Interviewer: The target is a bacterial aconitate isomerase, with this sequence: MKMLLRSVRLVIWSMAFLALTSLASAAEINVVSSGGFAAAYKALAPEFEKATGNTLKSAWGPSMGDTHNAIPQRLERGEPIDVVIMVGNSLDKLVKEGKVDPSSTVLLARSKIALAVRAGAPAPDIATVDALKQTMLKAKSIAYSDSASGTYIAKVMIPKLGLADALKDKARMIPAEPVGKVVARGEAEIGFQQLSELKPVEGILIVGLIPDAVQEVTLFSAGVVKGAKNPEGAKALLKYLASPQSAKVIDDTGLEAANH

The starting nanobody, numbered sequentially like the target, is: QVQLQESGGGLVQAGGSLRLSCAASGTLSSSYLMGWYRQAPGKERELVAGIRSDGRTVYADSVKGRFTISRDNAKNTVYLQMNSLKPEDTAVYYCAVQDLRIRPGEPLPFYWGQGTQVTVSS

Computed backbone of the complex, before any changes:
Amino acid sequence: MKMLLRSVRLVIWSMAFLALTSLASAAEINVVSSGGFAAAYKALAPEFEKATGNTLKSAWGPSMGDTHNAIPQRLERGEPIDVVIMVGNSLDKLVKEGKVDPSSTVLLARSKIALAVRAGAPAPDIATVDALKQTMLKAKSIAYSDSASGTYIAKVMIPKLGLADALKDKARMIPAEPVGKVVARGEAEIGFQQLSELKPVEGILIVGLIPDAVQEVTLFSAGVVKGAKNPEGAKALLKYLASPQSAKVIDDTGLEAANH
Amino acid sequence: QVQLQESGGGLVQAGGSLRLSCAASGTLSSSYLMGWYRQAPGKERELVAGIRSDGRTVYADSVKGRFTISRDNAKNTVYLQMNSLKPEDTAVYYCAVQDLRIRPGEPLPFYWGQGTQVTVSS
Repeated sequence: MKMLLRSVRLVIWSMAFLALTSLASAAEINVVSSGGFAAAYKALAPEFEKATGNTLKSAWGPSMGDTHNAIPQRLERGEPIDVVIMVGNSLDKLVKEGKVDPSSTVLLARSKIALAVRAGAPAPDIATVDALKQTMLKAKSIAYSDSASGTYIAKVMIPKLGLADALKDKARMIPAEPVGKVVARGEAEIGFQQLSELKPVEGILIVGLIPDAVQEVTLFSAGVVKGAKNPEGAKALLKYLASPQSAKVIDDTGLEAANH
Repeated sequence: QVQLQESGGGLVQAGGSLRLSCAASGTLSSSYLMGWYRQAPGKERELVAGIRSDGRTVYADSVKGRFTISRDNAKNTVYLQMNSLKPEDTAVYYCAVQDLRIRPGEPLPFYWGQGTQVTVSS
């Protein structure tokens, strides 16, 4: 009877130890990412899953706004989310609202606006602010995004350059479509969007980044959701995404990794 | 720094062919566009053909179906096969590499070859 009770206690301890190790090594991680980091995330996710044995359950949505798939809306209705990847300003708001663990937040990348033309069109000069101004004045049509980059181009850069009147009939926002596709079809002579969103589009030439003096740098950051079901898996993912070994992959998507 | 060495230019009759080559020395970025630009007298430099680090190609409309860009990955060399040449193809042809990685404080840098003359006589 004593030997049988001692053997049962050892089995119980072994089962509890195995259960703890199983939970640590095989957990699912729920991730929602905004579109600006989506290419980098998709490129990095398979290696993370292979290296750690974790499963990434991924969804997409904008960093702000009131659409059903928006990250703040998902959190408000209590979706099971462990990690959010989003524009830094919107992440800071969620931290302030108590939705994201402030100790977990990390800068992943910087993003810059580029200009593209249709492949086969002459590449205009955009190396200086004055060259960019002349290029925009000479262009027959100009496209910009329906997102943060396009809002900046239309509401900040164009007025700052004194071009609002000159461009009012030839510069337009492109709703619900990549700007590069519109440019590739020849429906706009030049187009502005994040470099990471122009690079995947076929049939365009990326002329370059707009000059730093008129550039808007977008920050992409990540954080662990308060009440995450898998906070340890979430922290491991953030460490991986922010690591120097991920930097080359992030850079190759047209972002600037925060850590090299 | 990337250094580019071009060869294969010259004089050819209309309807003829040429093959340009460009070898890159130094370290290529992991994300780039490498290819050929041309400049005729009194005109701006224009893209002719390019190949991305991921193998995707782009062509000017004026050369589609006549020119083919290819790459030897082992040698960091690109080739431009130019068939059915026309007098309007007469230009200086420059090999170029555009680095497509964002770097702190830098535009997407371009590296240029010295150029090679292509002359197509009628």

Designer: All the structures and binding effects we discuss are computed predictions, not measurements.

Interviewer: The first step is V58→I + P104→R in the binder. What happens?

Designer: The pair is computed to be favorable and becomes the running best. In CDR2, V58 rests against the target's A119, and the longer isoleucine reaches L205 as well. In CDR3, P104 lies against the target's E256, while arginine finds no lasting partner. The added hydrophobic contact is the likelier benefit, though the mutations arrive together.

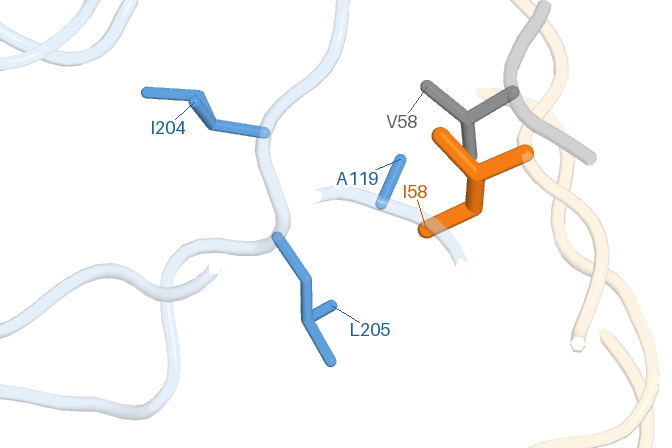
V58→I beside target A119, I204 and L205, with the old side chain gray, the new one orange and target residues blue. Dashes in these pictures mark polar contacts in a single prediction; the text follows the consensus of the predictions, so the two can differ.

Interviewer: How about I58→V + E106→R?

Designer: That is computed to be strongly unfavorable. Valine gives up the contact with target L205. In CDR3, E106 has no stable partner, and arginine only grazes the target's K112, L209 and D212. The shorter side chain at 58 may contribute, but I can't separate the effects.

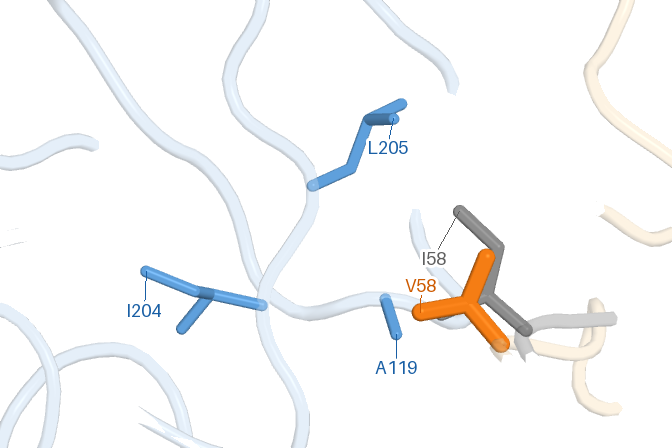
I58→V with target A119, I204 and L205.

Interviewer: And Y59→R + L100→I + F110→G?

Designer: This combination is computed to be very unfavorable, with no reliable binding pose. In the running best, Y59 brushes target A119 and G120, F110 brushes V207, and L100 makes a backbone hydrogen bond with K199. Removing two aromatic rings could disturb the nanobody's own structure, but there are no new contacts to check that against.

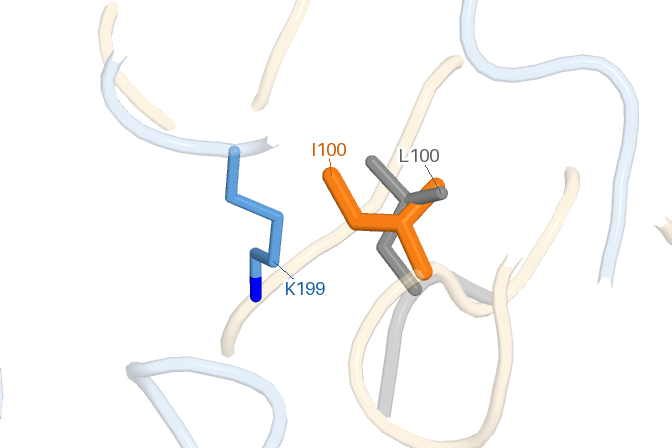
L100→I near target K199, with the variant laid onto the earlier design's pose.

Interviewer: What does S30→V + L100→I + P107→R do?

Designer: It is computed to be unfavorable by a wide margin. S30, in CDR1, hydrogen-bonds to target D252; valine lacks the hydroxyl and only skims D252 and K248. I100 sits against target L195 and K199 without the backbone bond, and the binder's R56 loses its bond to the K199 backbone. Position 107 stays peripheral, near target L209. The lost polar contacts may outweigh the new packing.

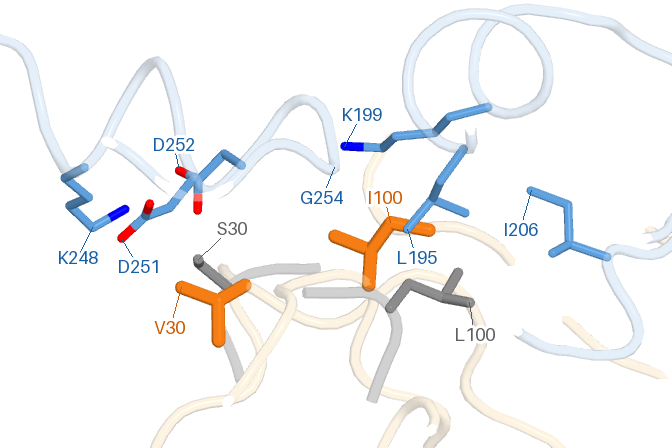
L100→I and S30→V among target residues including L195, K199, K248 and D252.

Interviewer: Next comes S31→G + I102→F + F110→V.

Designer: Together they are computed to be strongly unfavorable. Glycine removes S31's hydrogen bond to target K199, and V110 no longer reaches V207. I102 nestles among the target's K112, L195 and G254 to E256; phenylalanine leaves L195 and G254 and picks up R110 and S111. The binder's R101 also comes off target D251. New contacts from binder L100 to I206 and from R103 to K112 apparently don't compensate.

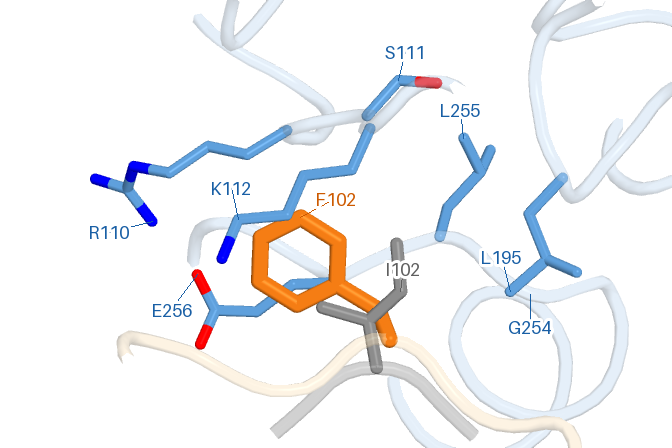
I102→F with target R110, S111, K112, L195 and G254 to E256.

Interviewer: What about R52→Q + I102→V + P107→D?

Designer: The result is computed to be very unfavorable, and the binder shifts on the target. Glutamine loses R52's hydrogen bond to the K199 backbone and just brushes I204. V102 leaves the isoleucine's site, grazing only target L209, while D107 lies lightly against A127. Binder L100 loses its bond to K199, and L108 slips off L195 and G208. Valine may be too small to hold CDR3 in place.

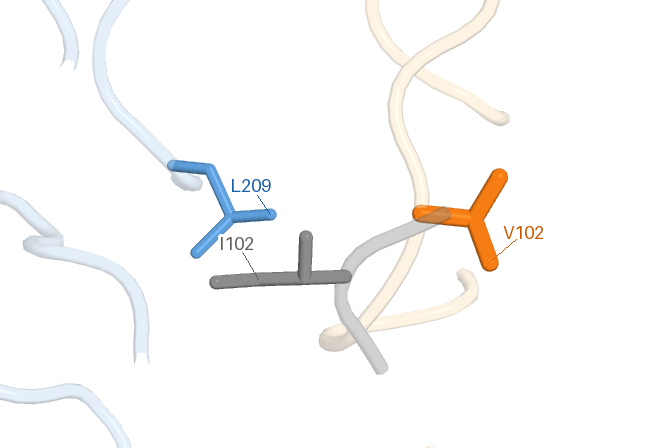
I102→V near target L209, with the old binder laid onto the new pose.

Interviewer: Take L33→Y + L100→I + E106→Q.

Designer: That set is computed to be heavily unfavorable and yields no trustworthy pose. Beforehand, L33 in CDR1 grazes target L205, L100 bonds to K199, and E106 has no steady partner. Tyrosine adds bulk and isoleucine branches close to the backbone, so either might disturb the loops, but that is conjecture.

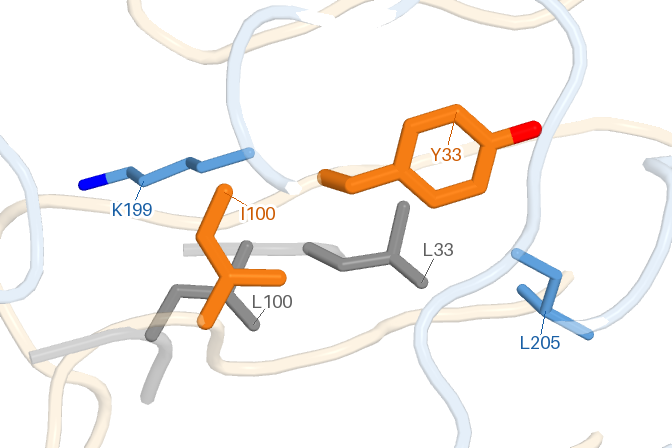
L100→I and L33→Y with target K199 and L205.

Interviewer: How does S30→T + I102→A + L108→T fare?

Designer: It is computed to be strongly unfavorable, with a displaced pose. Threonine at 30 keeps the hydrogen bond to target D252. A102, however, only skims the isoleucine's site, and T108 retains a faint touch on L209 where leucine covers target L195, G208 and L209. Binder R56 also leaves E202. Shrinking both hydrophobic CDR3 side chains probably costs too much buried surface.

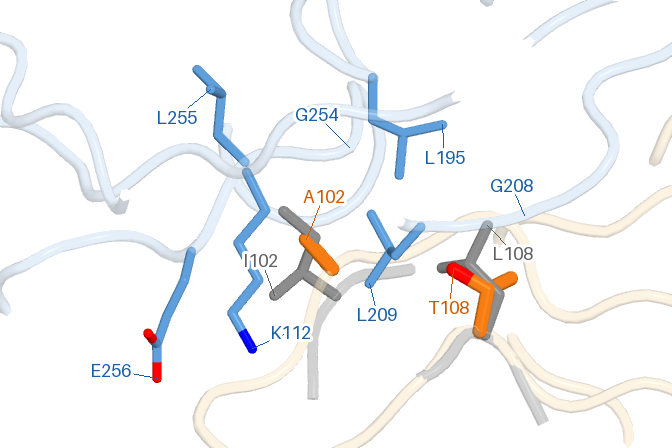
I102→A and L108→T with target K112, L195, G208, L209 and G254 to E256.

Interviewer: And R52→K + L108→F + P109→K?

Designer: These are computed to be very unfavorable. Lysine keeps the charge at 52 but not the bond to the target's K199 backbone, merely brushing V201 and I204. F108 covers the same residues as leucine, and position 109 stays off the target. Elsewhere, binder L100 loses its bond to K199 and R101 its packing on D251, so the larger ring may be nudging CDR3.

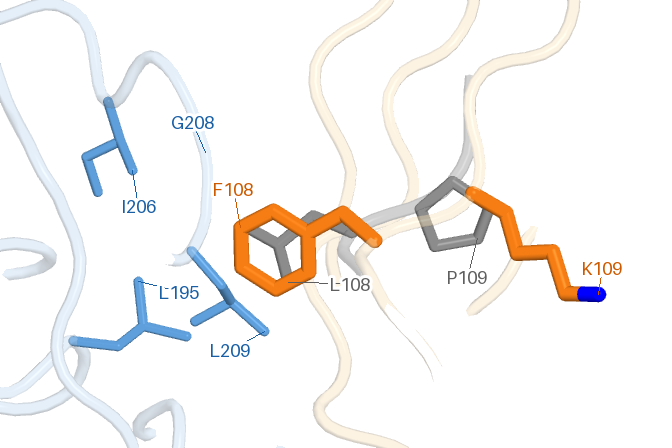
L108→F and P109→K with target L195, I206, G208 and L209.

Interviewer: What comes of S30→N + L108→Y?

Designer: A change computed to be strongly unfavorable, with no dependable pose. It alters both the serine bonded to target D252 and the leucine lying on L195, G208 and L209. A bulky ring bearing a hydroxyl may suit that nonpolar patch poorly, though asparagine could share the blame.

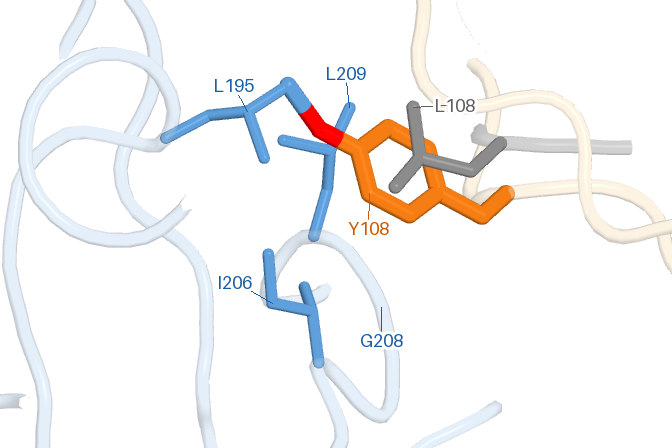
L108→Y with target L195, I206, G208 and L209.

Interviewer: Now I102→K + R104→W.

Designer: This pair is computed to be very unfavorable, and again no pose is convincing. R104 has no stable target contact to lose, whereas I102 is closely surrounded. Lysine would put a positive charge beside the target's K112 and L195, a plausible problem, although tryptophan's effect is unknown.

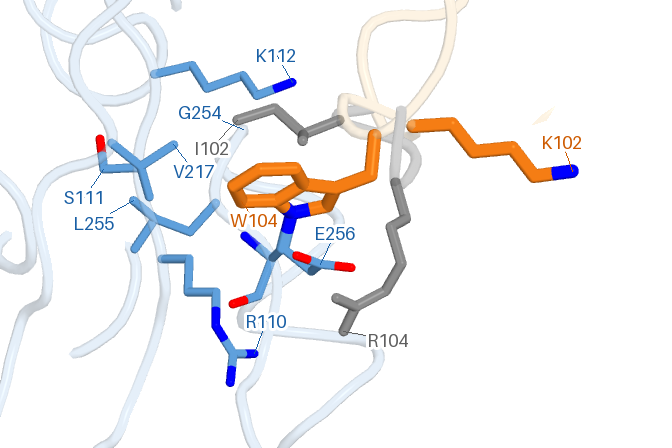
I102→K and R104→W with target residues including K112 and G254 to E256.

Interviewer: What of L100→I + E106→V?

Designer: It too is computed to be strongly unfavorable, without a credible pose. E106 has no steady partner, and L100 bonds to target K199 through its backbone. Isoleucine has that same backbone, but its branching may change the loop's shape. Every variant carrying it so far fares badly, though always alongside other mutations.

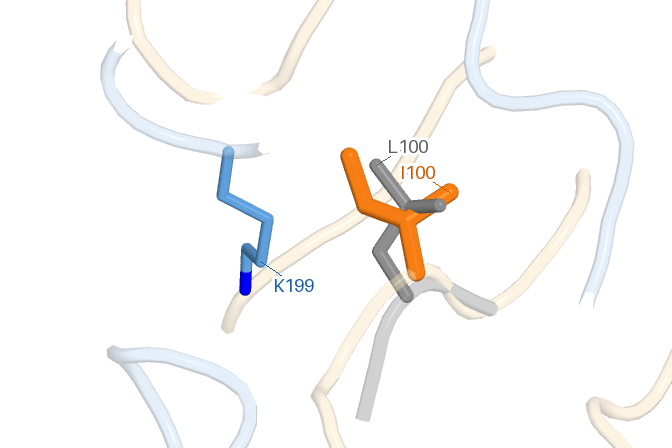
L100→I beside target K199, with the variant placed on the earlier design's pose.

Interviewer: Consider R52→Y + R56→A + I102→F.

Designer: The trio is computed to be heavily unfavorable and leaves the pose unresolved. It removes both CDR2 arginines: R52 bonds to the target's K199 backbone, while R56 bonds to the backbone of K199, P200 and V201 and lies against E202. Alanine cannot replace that reach, and I102 is enlarged at the same time, so several causes are possible.

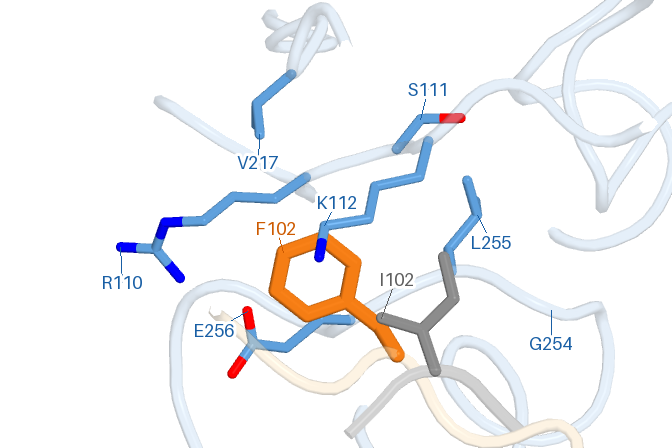
I102→F with target residues including R110, K112, V217 and E256.

Interviewer: How about R101→I + P107→T + P109→R?

Designer: That is computed to be favorable, and all three mutations enter the running best. R101 packs against target D251 and forms a salt bridge with it; isoleucine keeps only the packing, so that bridge looks dispensable. T107 brushes target D212 as well as L209, and position 109 remains out of contact. The contacts don't explain the gain. Replacing two prolines might let CDR3 settle differently.

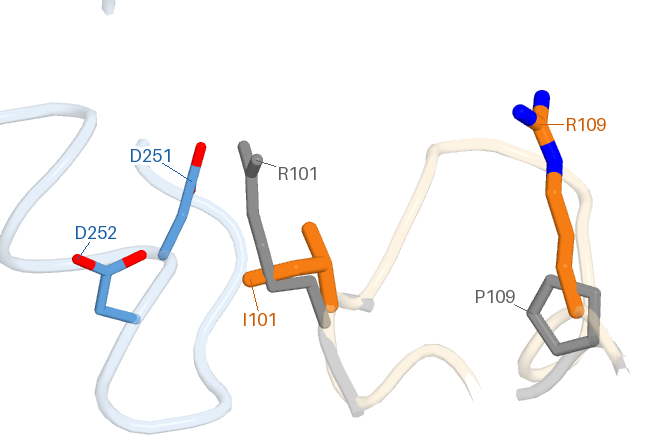
R101→I and P109→R with target D251 and D252.

Interviewer: And L33→I + I58→V + I101→L?

Designer: Against the new running best, this is computed to be unfavorable. Position 33 still grazes target L205, and 101 still rests on D251. V58 again loses L205, and binder L100 loses its bond to K199, although S30 gains one to K248. Both returns to valine accompany a setback, which suggests that isoleucine's extra reach matters.

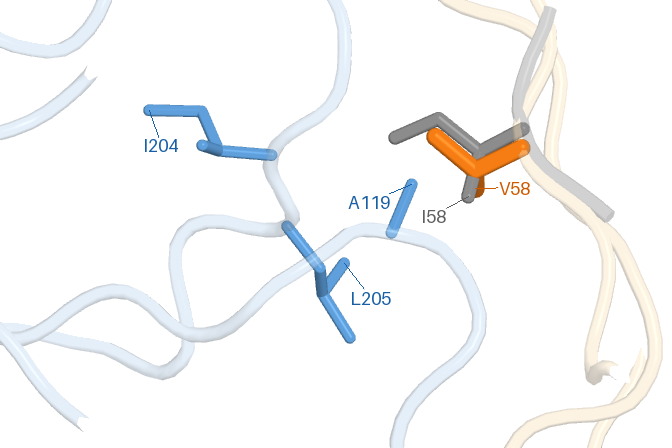
I58→V beside target A119, I204 and L205.

Interviewer: What happens with Q98→I + R103→T + F110→M?

Designer: They are computed to be strongly unfavorable, with no reliable pose. In CDR3, Q98 hydrogen-bonds to the backbone of target I206 and V207, which an isoleucine side chain cannot do. R103 only brushes target K112 and E256, and F110 brushes V207. The glutamine is the most obvious loss, but it isn't tested alone.

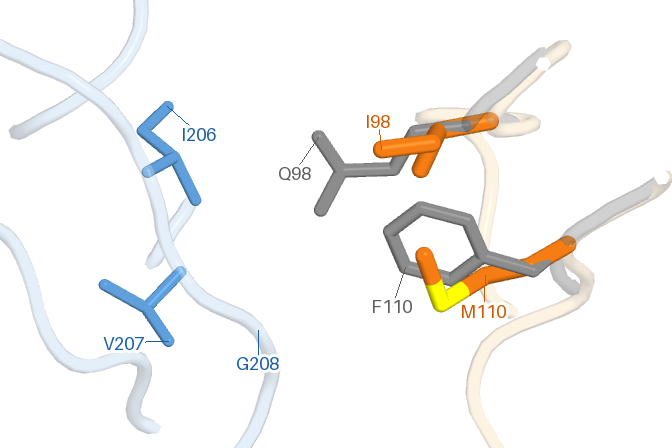
Q98→I and F110→M with target I206, V207 and G208, the variant laid onto the earlier design's pose.

Interviewer: And R52→Y + I101→L + E106→R?

Designer: This step is computed to be favorable and is carried forward. Tyrosine gives up R52's bond to the target's K199 backbone, just touching K199 and I204. L101 stays on D251. E106, by now making a backbone hydrogen bond with target K112, becomes an arginine that grazes L209. Binder R56 leaves E202, Q98 loses its V207 bond and L100 its K199 bond.

The gains are in the framework: Y37 meets target L205, E44 meets P122, and R45 pairs backbone to backbone with A123. That broader footprint may explain the result. Each of these mutations also appears in an unfavorable step, so context evidently matters.

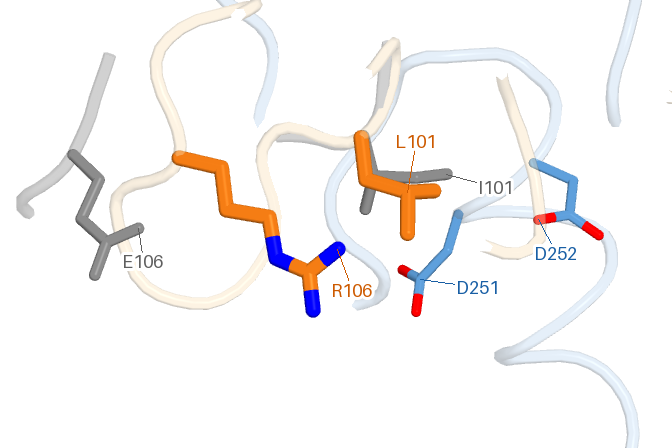
I101→L and E106→R with target D251 and D252.

Interviewer: Which design is best overall?

Designer: This one, computed to be far more favorable than the start, with a confidently predicted interface. It carries R52→Y + V58→I + R101→L + P104→R + E106→R + P107→T + P109→R: QVQLQESGGGLVQAGGSLRLSCAASGTLSSSYLMGWYRQAPGKERELVAGIYSDGRTIYADSVKGRFTISRDNAKNTVYLQMNSLKPEDTAVYYCAVQDLLIRRGRTLRFYWGQGTQVTVSS

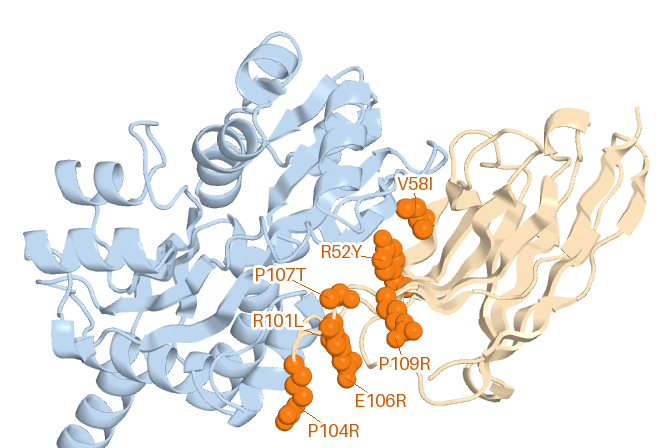
The whole final complex, with the target pale blue, the binder pale orange and side chains that differ from the start as orange spheres.

Interviewer: So what does this target want from a binder?

Designer: The predictions favor medium-sized aliphatic side chains at the core, though mutations always come in groups, so individual credit is inferred. In the final design, binder I102 sits against target K112, L209 and G254 to E256, L108 covers L195, G208 and L209, and I58 meets A119, G203 and I204. L100 rests on K199 and L101 on D251.

Around these, they favor well-placed polar groups: binder S30 and S31 for target D252 and K199, R56 for the K199 backbone, Q98 for the I206 backbone, D61 for a salt bridge with R118, and R103 for D251 and H260. The framework contributes too, with Y37 and L47 on target L205 and residues 44 to 47 running along G120 to A123.

They count against variants that shrink, enlarge or charge I102, put threonine or an aromatic at 108, return 58 to valine, place isoleucine at 100, replace F110, or strip the hydrogen-bonding side chains from 30, 31, 56 or 98. Positions 52, 101, 104, 106, 107 and 109 have room for change, given suitable accompanying mutations.